# Mutating a minibinder against a Flavobacteriales DUF493 protein

The binder covered a patch of exposed β-strands on a DUF493 domain-containing protein from a Flavobacteriales bacterium, along with a loop rich in serine and lysine and the hydrophobic end of the chain. All structures and binding outcomes described here were computed, not measured.

Target sequence: MDKYKGLKEKLSKQEFPCKYMFKFIITQAKLVELNPYFKDAQIKTKPSSKGTYISFTAVVIAVSADEIIERYKSLSHIEGLISL

Starting binder, 94 residues: DEIIKFKFKVSSKVSKEIIELIRENLKEYLKLLKEEFGDEVEIKYIYYDNNTIYVYFVRYGVEEYSGKKSLSYDEFVDLLELIVEFVLEELLEN

Backbone model:
């Protein structure tokens, strides 16, 4: 509940629309769970040296702070997702 | 105790102030990893020499009754590599 308070405060100072970068670390096996959430984004991935993890970067054009917050909330069920 | 060492080539000089920013950012992510996997990790050294940053960690014993599954050494090193790369890219890109 309150874990988005700091992000909301930061975004309240942001002019919209704007580019927003989501950056995650996740396993290769779980990558398929991320893709549907970022169909509207420019996506870049980079695997770790041994391939166990993937750095997932998605740049979106966000129209509001609420859009960004809702995207994080929709992903909160994904186990092992590390948000950078 | 497990020792984890990384070295990364960088294109710019790295001041003592930048080293401390890297340390501070890494500490925040190490807290996140402790919450997620139960690992206790300490930053042993960060230093810059000859266009290269060296980052040394020590991972301590991982026996916890938290219900979290510890990563193997190789898995943890692989994950930590991506985190260090991210911090360096944020602070040193250019």
């Amino acid at each position: 509940m309150d874990k988005y308070k700091g992000l909301k405060e930061k975004l309240s100072k942001q002019e919209f629309p704007c580019k927003y970068m989501f950056k995650f670390i996740i396993t290769q096996a779980k990558l398929v769970e991320l893709n549907p959430y970022f169909k509207d984004a420019q996506i870049k991935t980079k695997p770790s040296s041994k391939g166990t993890y993937i750095s997932f970067t998605a740049v979106v054009i966000a129209v509001s702070a609420d859009e960004i917050i809702e995207r994080y909330k929709s992903l909160s069920h994904i186990e092992g997702l590390i948000s950078l | 105790d497990e020792i984890i060492k990384f070295k990364f080539k960088v294109s710019s000089k790295v001041s003592k102030e930048i080293i401390e920013l890297i340390r501070e950012n890494l500490k925040e992510y190490l807290k996140l990893l402790k919450e997620e996997f139960g690992d206790e990790v300490e930053i042993k050294y960060i230093y810059y020499d000859n266009n290269t940053i060296y980052v040394y960690f020590v991972r301590y014993g991982v026996e916890e009754y938290s219900g979290k599954k510890s990563l193997s050494y190789d898995e943890f090193v692989d994950l930590l590599e991506l985190i260090v790369e991210f911090v360096l890219e944020e602070l040193l890109e250019n």

The binder's second helix lay across target Ile25 and Tyr53 and reached the loop from Ser48 to Thr52, while its first helix met target Ile82 and Leu84. Every mutation below was in the binder. Each candidate was built from and compared with the reference, the best design up to that point.

## Y29F, L71K, E75D and D78L

In the binder, Tyr29 rested on target Leu84, Leu71 grazed Tyr53, Glu75 met Thr52, and Asp78 hydrogen-bonded along the Ser48 loop. With these mutations, binding was predicted to be far poorer. No reliable complex emerged. Leucine cannot supply aspartate's hydrogen bonds, a plausible cause, though the other mutations may have contributed.

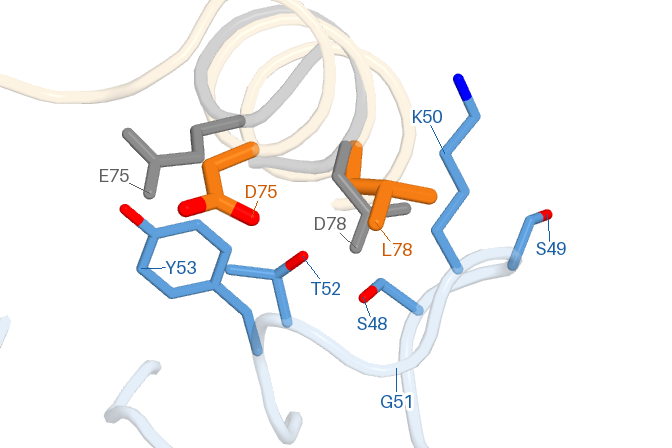
D78L and E75D overlaid on the reference pose beside target Ser48 to Tyr53, with old side chains gray, new ones orange and target residues blue. Throughout, dashed lines are the polar contacts of just the one model drawn; only those that persist from model to model count as bonds in the text.

## E81S and F86Y

Binder Glu81 hydrogen-bonded to the side chain and backbone of target Ser49, and Phe86 lay against Lys23 and Leu84. This candidate was modelled to bind more loosely. Tyr86 kept the phenylalanine's partners, but Ser81 lost touch with the target, so its shorter reach was the likelier problem.

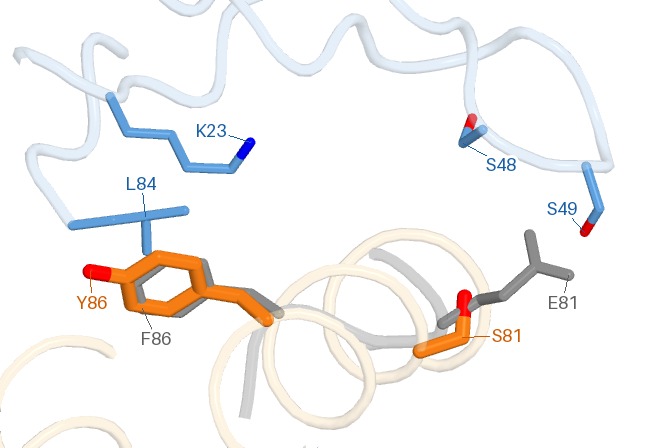
F86Y and E81S with target Lys23, Ser48, Ser49 and Leu84.

## L79R, E85I and F86K

Binder Leu79 nestled among target Ile25, Tyr53 and Ile82, Glu85 formed a salt bridge with Lys46, and Phe86 covered Lys23 and Leu84. Predicted affinity fell steeply, and the binder could not be placed with confidence. Arginine in a hydrophobic patch, a missing salt bridge and lysine facing lysine could each have hurt.

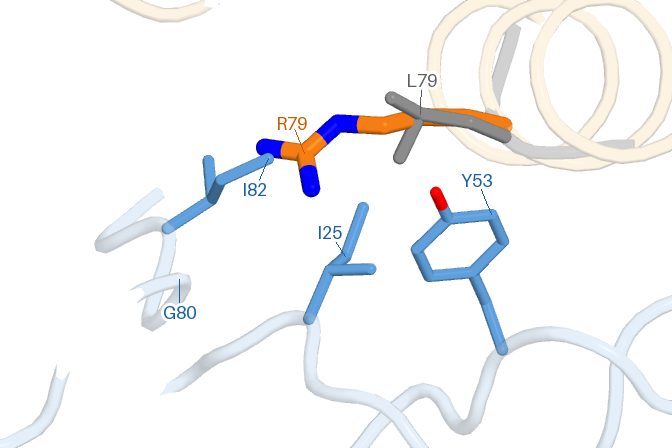
L79R overlaid on the reference pose, with target Ile25, Tyr53, Gly80 and Ile82.

## L32D, D74Y and E89L

Binder Asp74 paired with target Lys50, while Leu32 only brushed Ile82 and Ser83, and Glu89 brushed Lys23. Once mutated, the design became a weaker binder in the prediction. Tyr74 hardly reached Lys50, and neither Asp32 nor Leu89 held a contact. Losing acids near target lysines probably mattered.

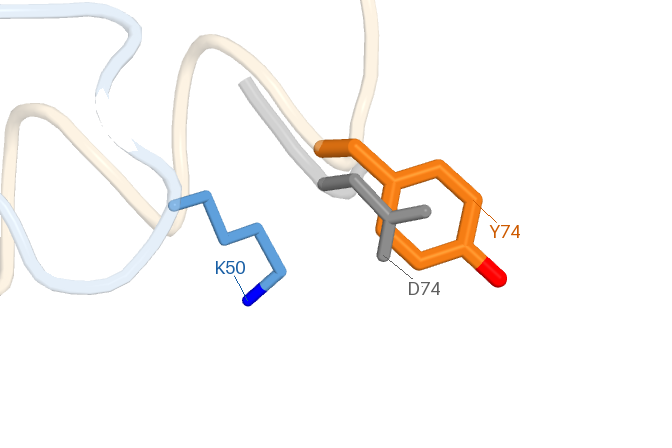
D74Y with target Lys50.

## F37V, L71M, D78S and L82H

Binder Phe37 leaned on target Ile82, Leu71 skimmed Tyr53, Asp78 gripped the loop, and Leu82 sat among Ile25, Ser48, Tyr53, Ile54 and Ser55. The computed result was a large loss, with no trustworthy pose. A shorter side chain at 78 and a polar ring at 82 may have disturbed the loop and strand contacts together.

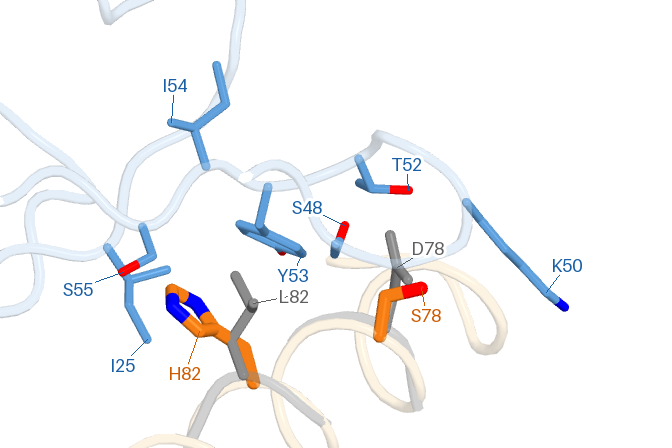
D78S and L82H overlaid on the reference pose, with target Ile25, Ser48, Lys50 and Thr52 to Ser55.

## D78Q and L79I

Binder Asp78 bonded to the side chains of target Ser48 and Thr52 and to the loop backbone, and Leu79 contacted Ile25, Tyr53 and Ile82. The pair appeared to improve predicted binding and became the reference.

Gln78 kept the bonds to Ser48 and Thr52, gave up the backbone bonds except at Thr52, and added packing against Tyr53. Ile79 kept the leucine's partners. Glutamine's longer, neutral side chain may have suited the junction of loop and strand, although isoleucine's share of the gain was unknown.

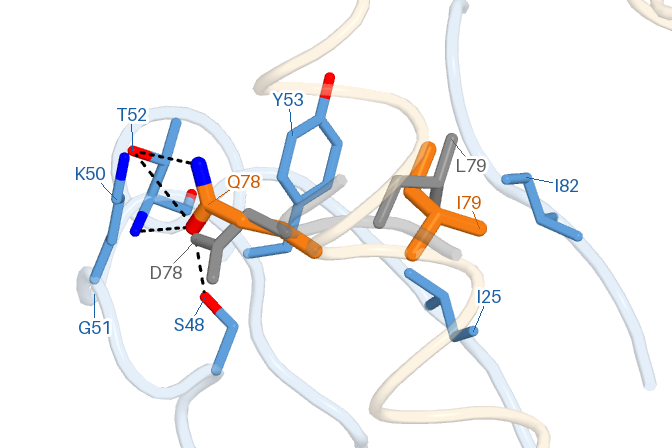
D78Q and L79I with target Ile25, Ser48, Lys50 to Tyr53 and Ile82.

## Q78E, E81Q, E85L and E90R

Binder Gln78 and Glu81 held the target loop, Glu85 paired with Lys46, and Glu90 lay just within reach of Lys23. With these mutations, binding was expected to be much poorer. Glu78 preserved the hydrogen bonds, but Gln81 only grazed Ser49, and Leu85 and Arg90 made no lasting contact. Removing acids along a lysine-rich surface was a likely cause.

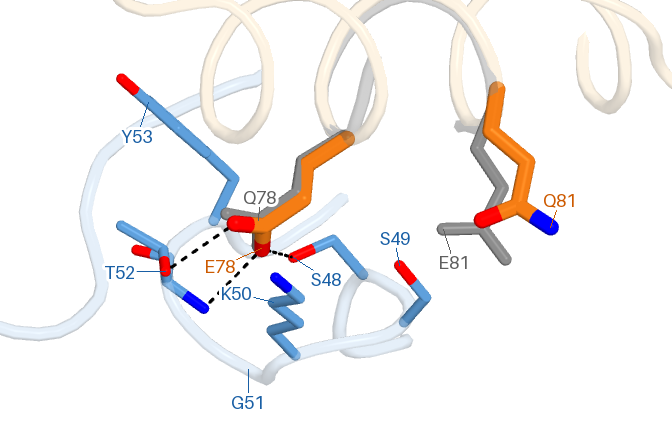
Q78E and E81Q with target Ser48 to Tyr53.

## F37Q, I79V, E81Y and F86Y

Binder Phe37 and Ile79 shared target Ile82, Glu81 bonded to Ser49, and Phe86 rested on Lys23. The variant was predicted to bind less tightly. Tyr86 found new hydrogen bonds to target Thr57 and the backbones of Phe24 and Phe56, and Gln37 still touched Ile82. However, Val79 fell short of Ile82 and Tyr81 let go of Ser49, losses that may have outweighed the additions.

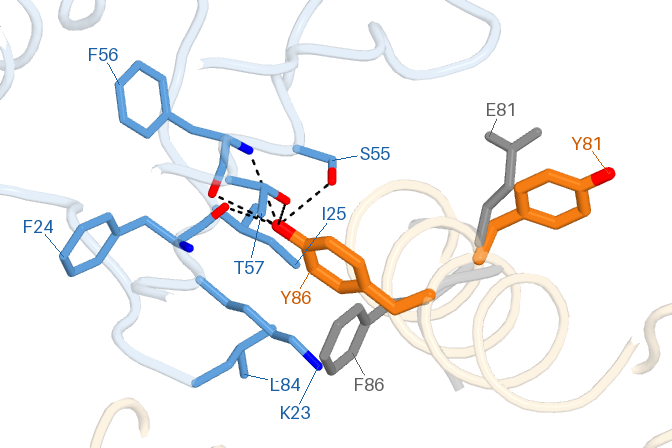
F86Y and E81Y with target Lys23 to Ile25, Ser55 to Thr57 and Leu84.

## D1G, E36V and E75D

Binder Asp1 and Glu36 had no consistent target contact, and Glu75 lay against Tyr53. Computed affinity rose, making this candidate the reference. Asp75 still met Tyr53, Gly1 and Val36 stayed clear of the target, and binder Leu32 settled against Leu84. These small contact changes did not clearly explain the gain.

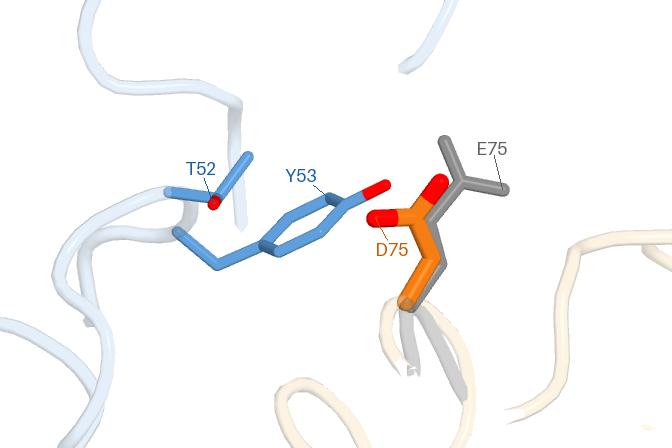
E75D with target Thr52 and Tyr53.

## Q78E and F86S

Binder Gln78 bonded to target Ser48 and Thr52, and Phe86 covered Met21 and Lys23. The design became a weaker binder in the model. Glu78 retained the hydrogen bonds and Ser86 made one to Lys23, but binder Leu32 and Ile83 both left target Leu84. That lost packing, or the cost of partly burying a charge at 78, could have been responsible.

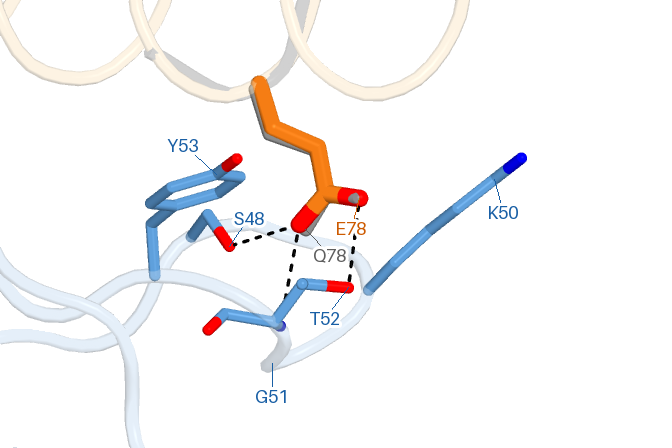
Q78E with target Ser48 and Lys50 to Tyr53.

## Y29W, D75K, Q78S and E90I

Binder Tyr29 touched target Leu84, Asp75 touched Tyr53, Gln78 spanned the loop, and Glu90 skimmed Met21. The prediction was a heavy loss. Trp29 and Lys75 kept the old partners, while Ile90 had none. Ser78 still bonded to Ser48 and Thr52 but lost the backbone bond and its packing on the loop. Serine was probably too small, and Lys75 added positive charge near target Lys50.

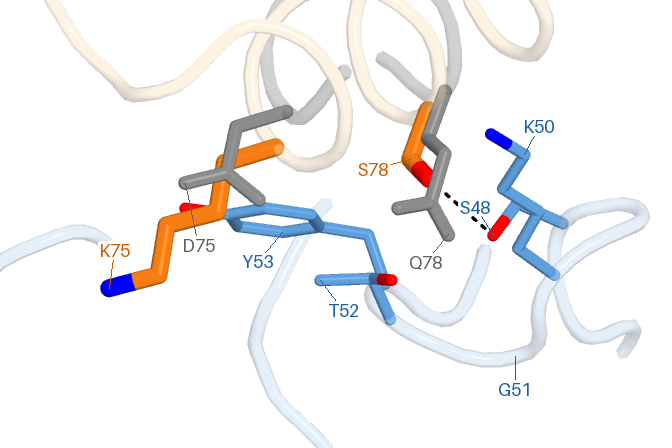
Q78S and D75K with target Ser48 and Lys50 to Tyr53.

## L32I, Q78M and I83M

Binder Leu32 contacted target Leu84, Gln78 hydrogen-bonded to the loop, and Ile83 sat against Ile25 and Leu84. These mutations appeared to impair predicted binding. Ile32 kept its contact, but Met83 made only glancing ones. Met78 packed much as glutamine had, without the hydrogen bonds, suggesting that filling the space was not enough.

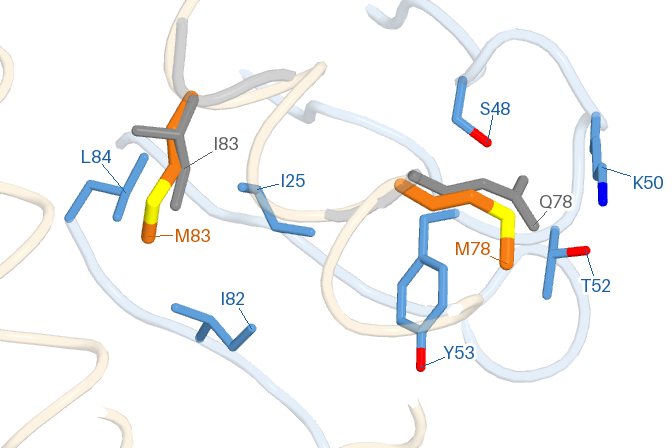
Q78M and I83M with target Ile25, Ser48, Lys50, Thr52, Tyr53, Ile82 and Leu84.

## D75F, L82F and I83V

Binder Asp75 met target Tyr53, Leu82 occupied the middle of the strand surface, and Ile83 touched Ile25 and Leu84. With this set, binding was likely to be far poorer. Phe75 additionally reached target Ile82 and Phe82 reached Pro47, but Val83 lost Ile25. Binder Gln78 also lost its bonds to Thr52, and Ile79 left Tyr53, so the bulky rings may have pushed their neighbours out of position.

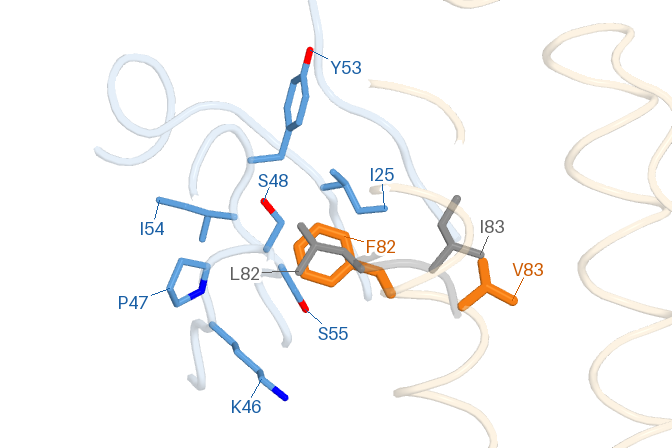
L82F and I83V with target Ile25, Lys46 to Ser48 and Tyr53 to Ser55.

## F37R, L71H and L82S

Binder Phe37 leaned on target Ile82, Leu71 grazed Tyr53, and Leu82 covered Ile25 and the neighbouring strand. The variant was modelled to bind far more loosely, with no dependable placement. Serine would leave a gap at 82, and arginine would bring charge to a hydrophobic contact. With histidine and phenylalanine also appearing in heavy losses, position 82 seemed to need both leucine's size and its nonpolar character.

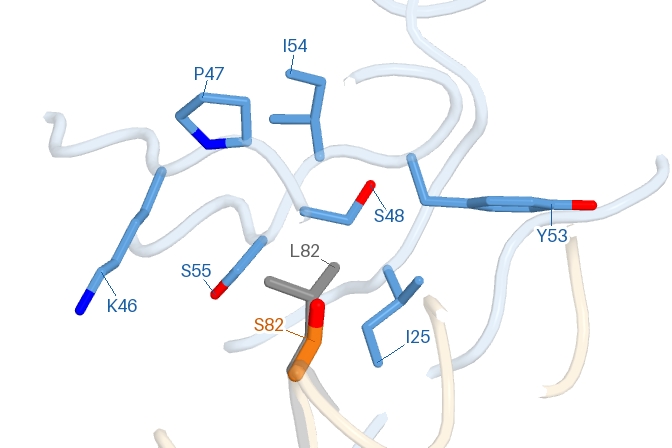
L82S overlaid on the reference pose, with target Ile25, Lys46 to Ser48 and Tyr53 to Ser55.

## L32A, F76L, F86S and L92V

Binder Leu32 touched target Leu84 and Phe86 covered Met21 and Lys23, while Phe76 and Leu92 had no regular target contact. Predicted affinity went up, and this candidate became the reference.

Ser86 hydrogen-bonded to Lys23, Ala32 only brushed the target, and Leu76 and Val92 remained out of contact. Binder Val36 now packed against target Gly80, Leu81 and Ile82, perhaps because smaller side chains let the first helix move closer. F86S had earlier accompanied Q78E in a loss, so it was evidently tolerable here but could not be credited on its own.

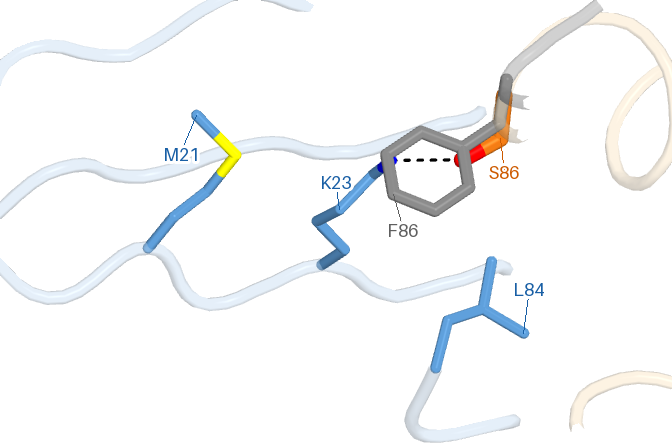
F86S with target Met21, Lys23 and Leu84.

## V36Y, Q78S, E81G and E85N

Binder Val36 lay on target Gly80 to Ile82, Gln78 and Glu81 held the loop, and Glu85 paired with Lys46. The design became a much weaker binder in the prediction, and its pose shifted. Tyr36 touched Ile82 and bonded to the Ser83 backbone, but Ser78 barely reached the target, and Gly81 and Asn85 lost contact. Stripping the polar anchors from the second helix probably let it slip.

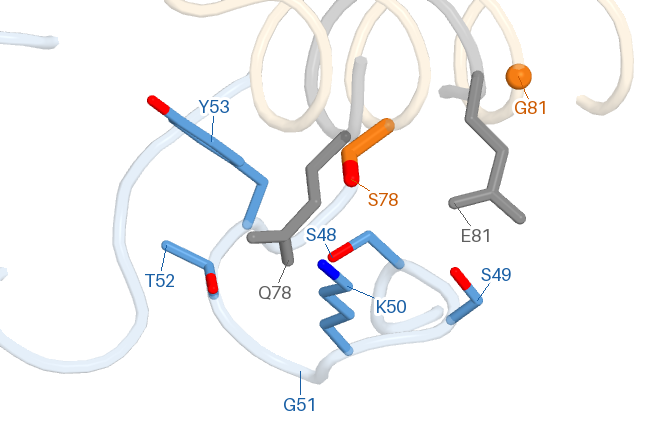
Q78S and E81G with target Ser48 to Tyr53.

## What the predictions favored

The best design carried D1G, L32A, E36V, E75D, F76L, D78Q, L79I, F86S and L92V. It was predicted to bind far better than the start, with a confidently modelled interface.

Final binder: GEIIKFKFKVSSKVSKEIIELIRENLKEYLKALKEVFGDEVEIKYIYYDNNTIYVYFVRYGVEEYSGKKSLSYDDLVQILELIVESVLEELVEN

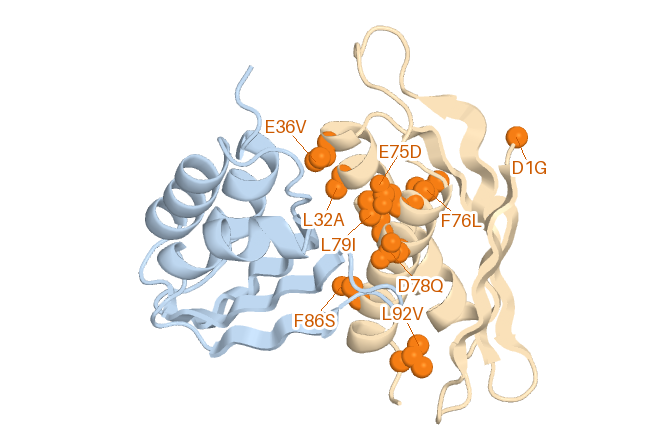
The final complex, with the target pale blue, the binder pale orange and side chains that differ from the start as orange spheres.

Since mutations always came in groups, each preference is an inference. At the centre, the predictions favored aliphatic side chains over target Ile25 and Tyr53, with leucine at binder position 82 and isoleucine at 79, backed by isoleucine at 83. Binder Tyr29, Val36 and Phe37 extended that packing over the target's C-terminal stretch from Gly80 to Leu84.

At the target loop, the predictions favored hydrogen-bonding side chains with enough reach: glutamine at binder 78 for Ser48 and Thr52, and glutamate at 81 for Ser49. Around the rim they favored acids facing lysines. In the final model, binder Asp74, Glu85, Glu89 and Glu90 paired with target Lys50, Lys46, Lys44 and Lys23, respectively. Position 86 did not need an aromatic ring in that design.

The changes to avoid, by these predictions, were polar or bulky residues at binder 82, a positive charge or a smaller side chain at 79, serine, glutamate or a nonpolar residue at 78, and removal of the acids at 74, 81 and 85.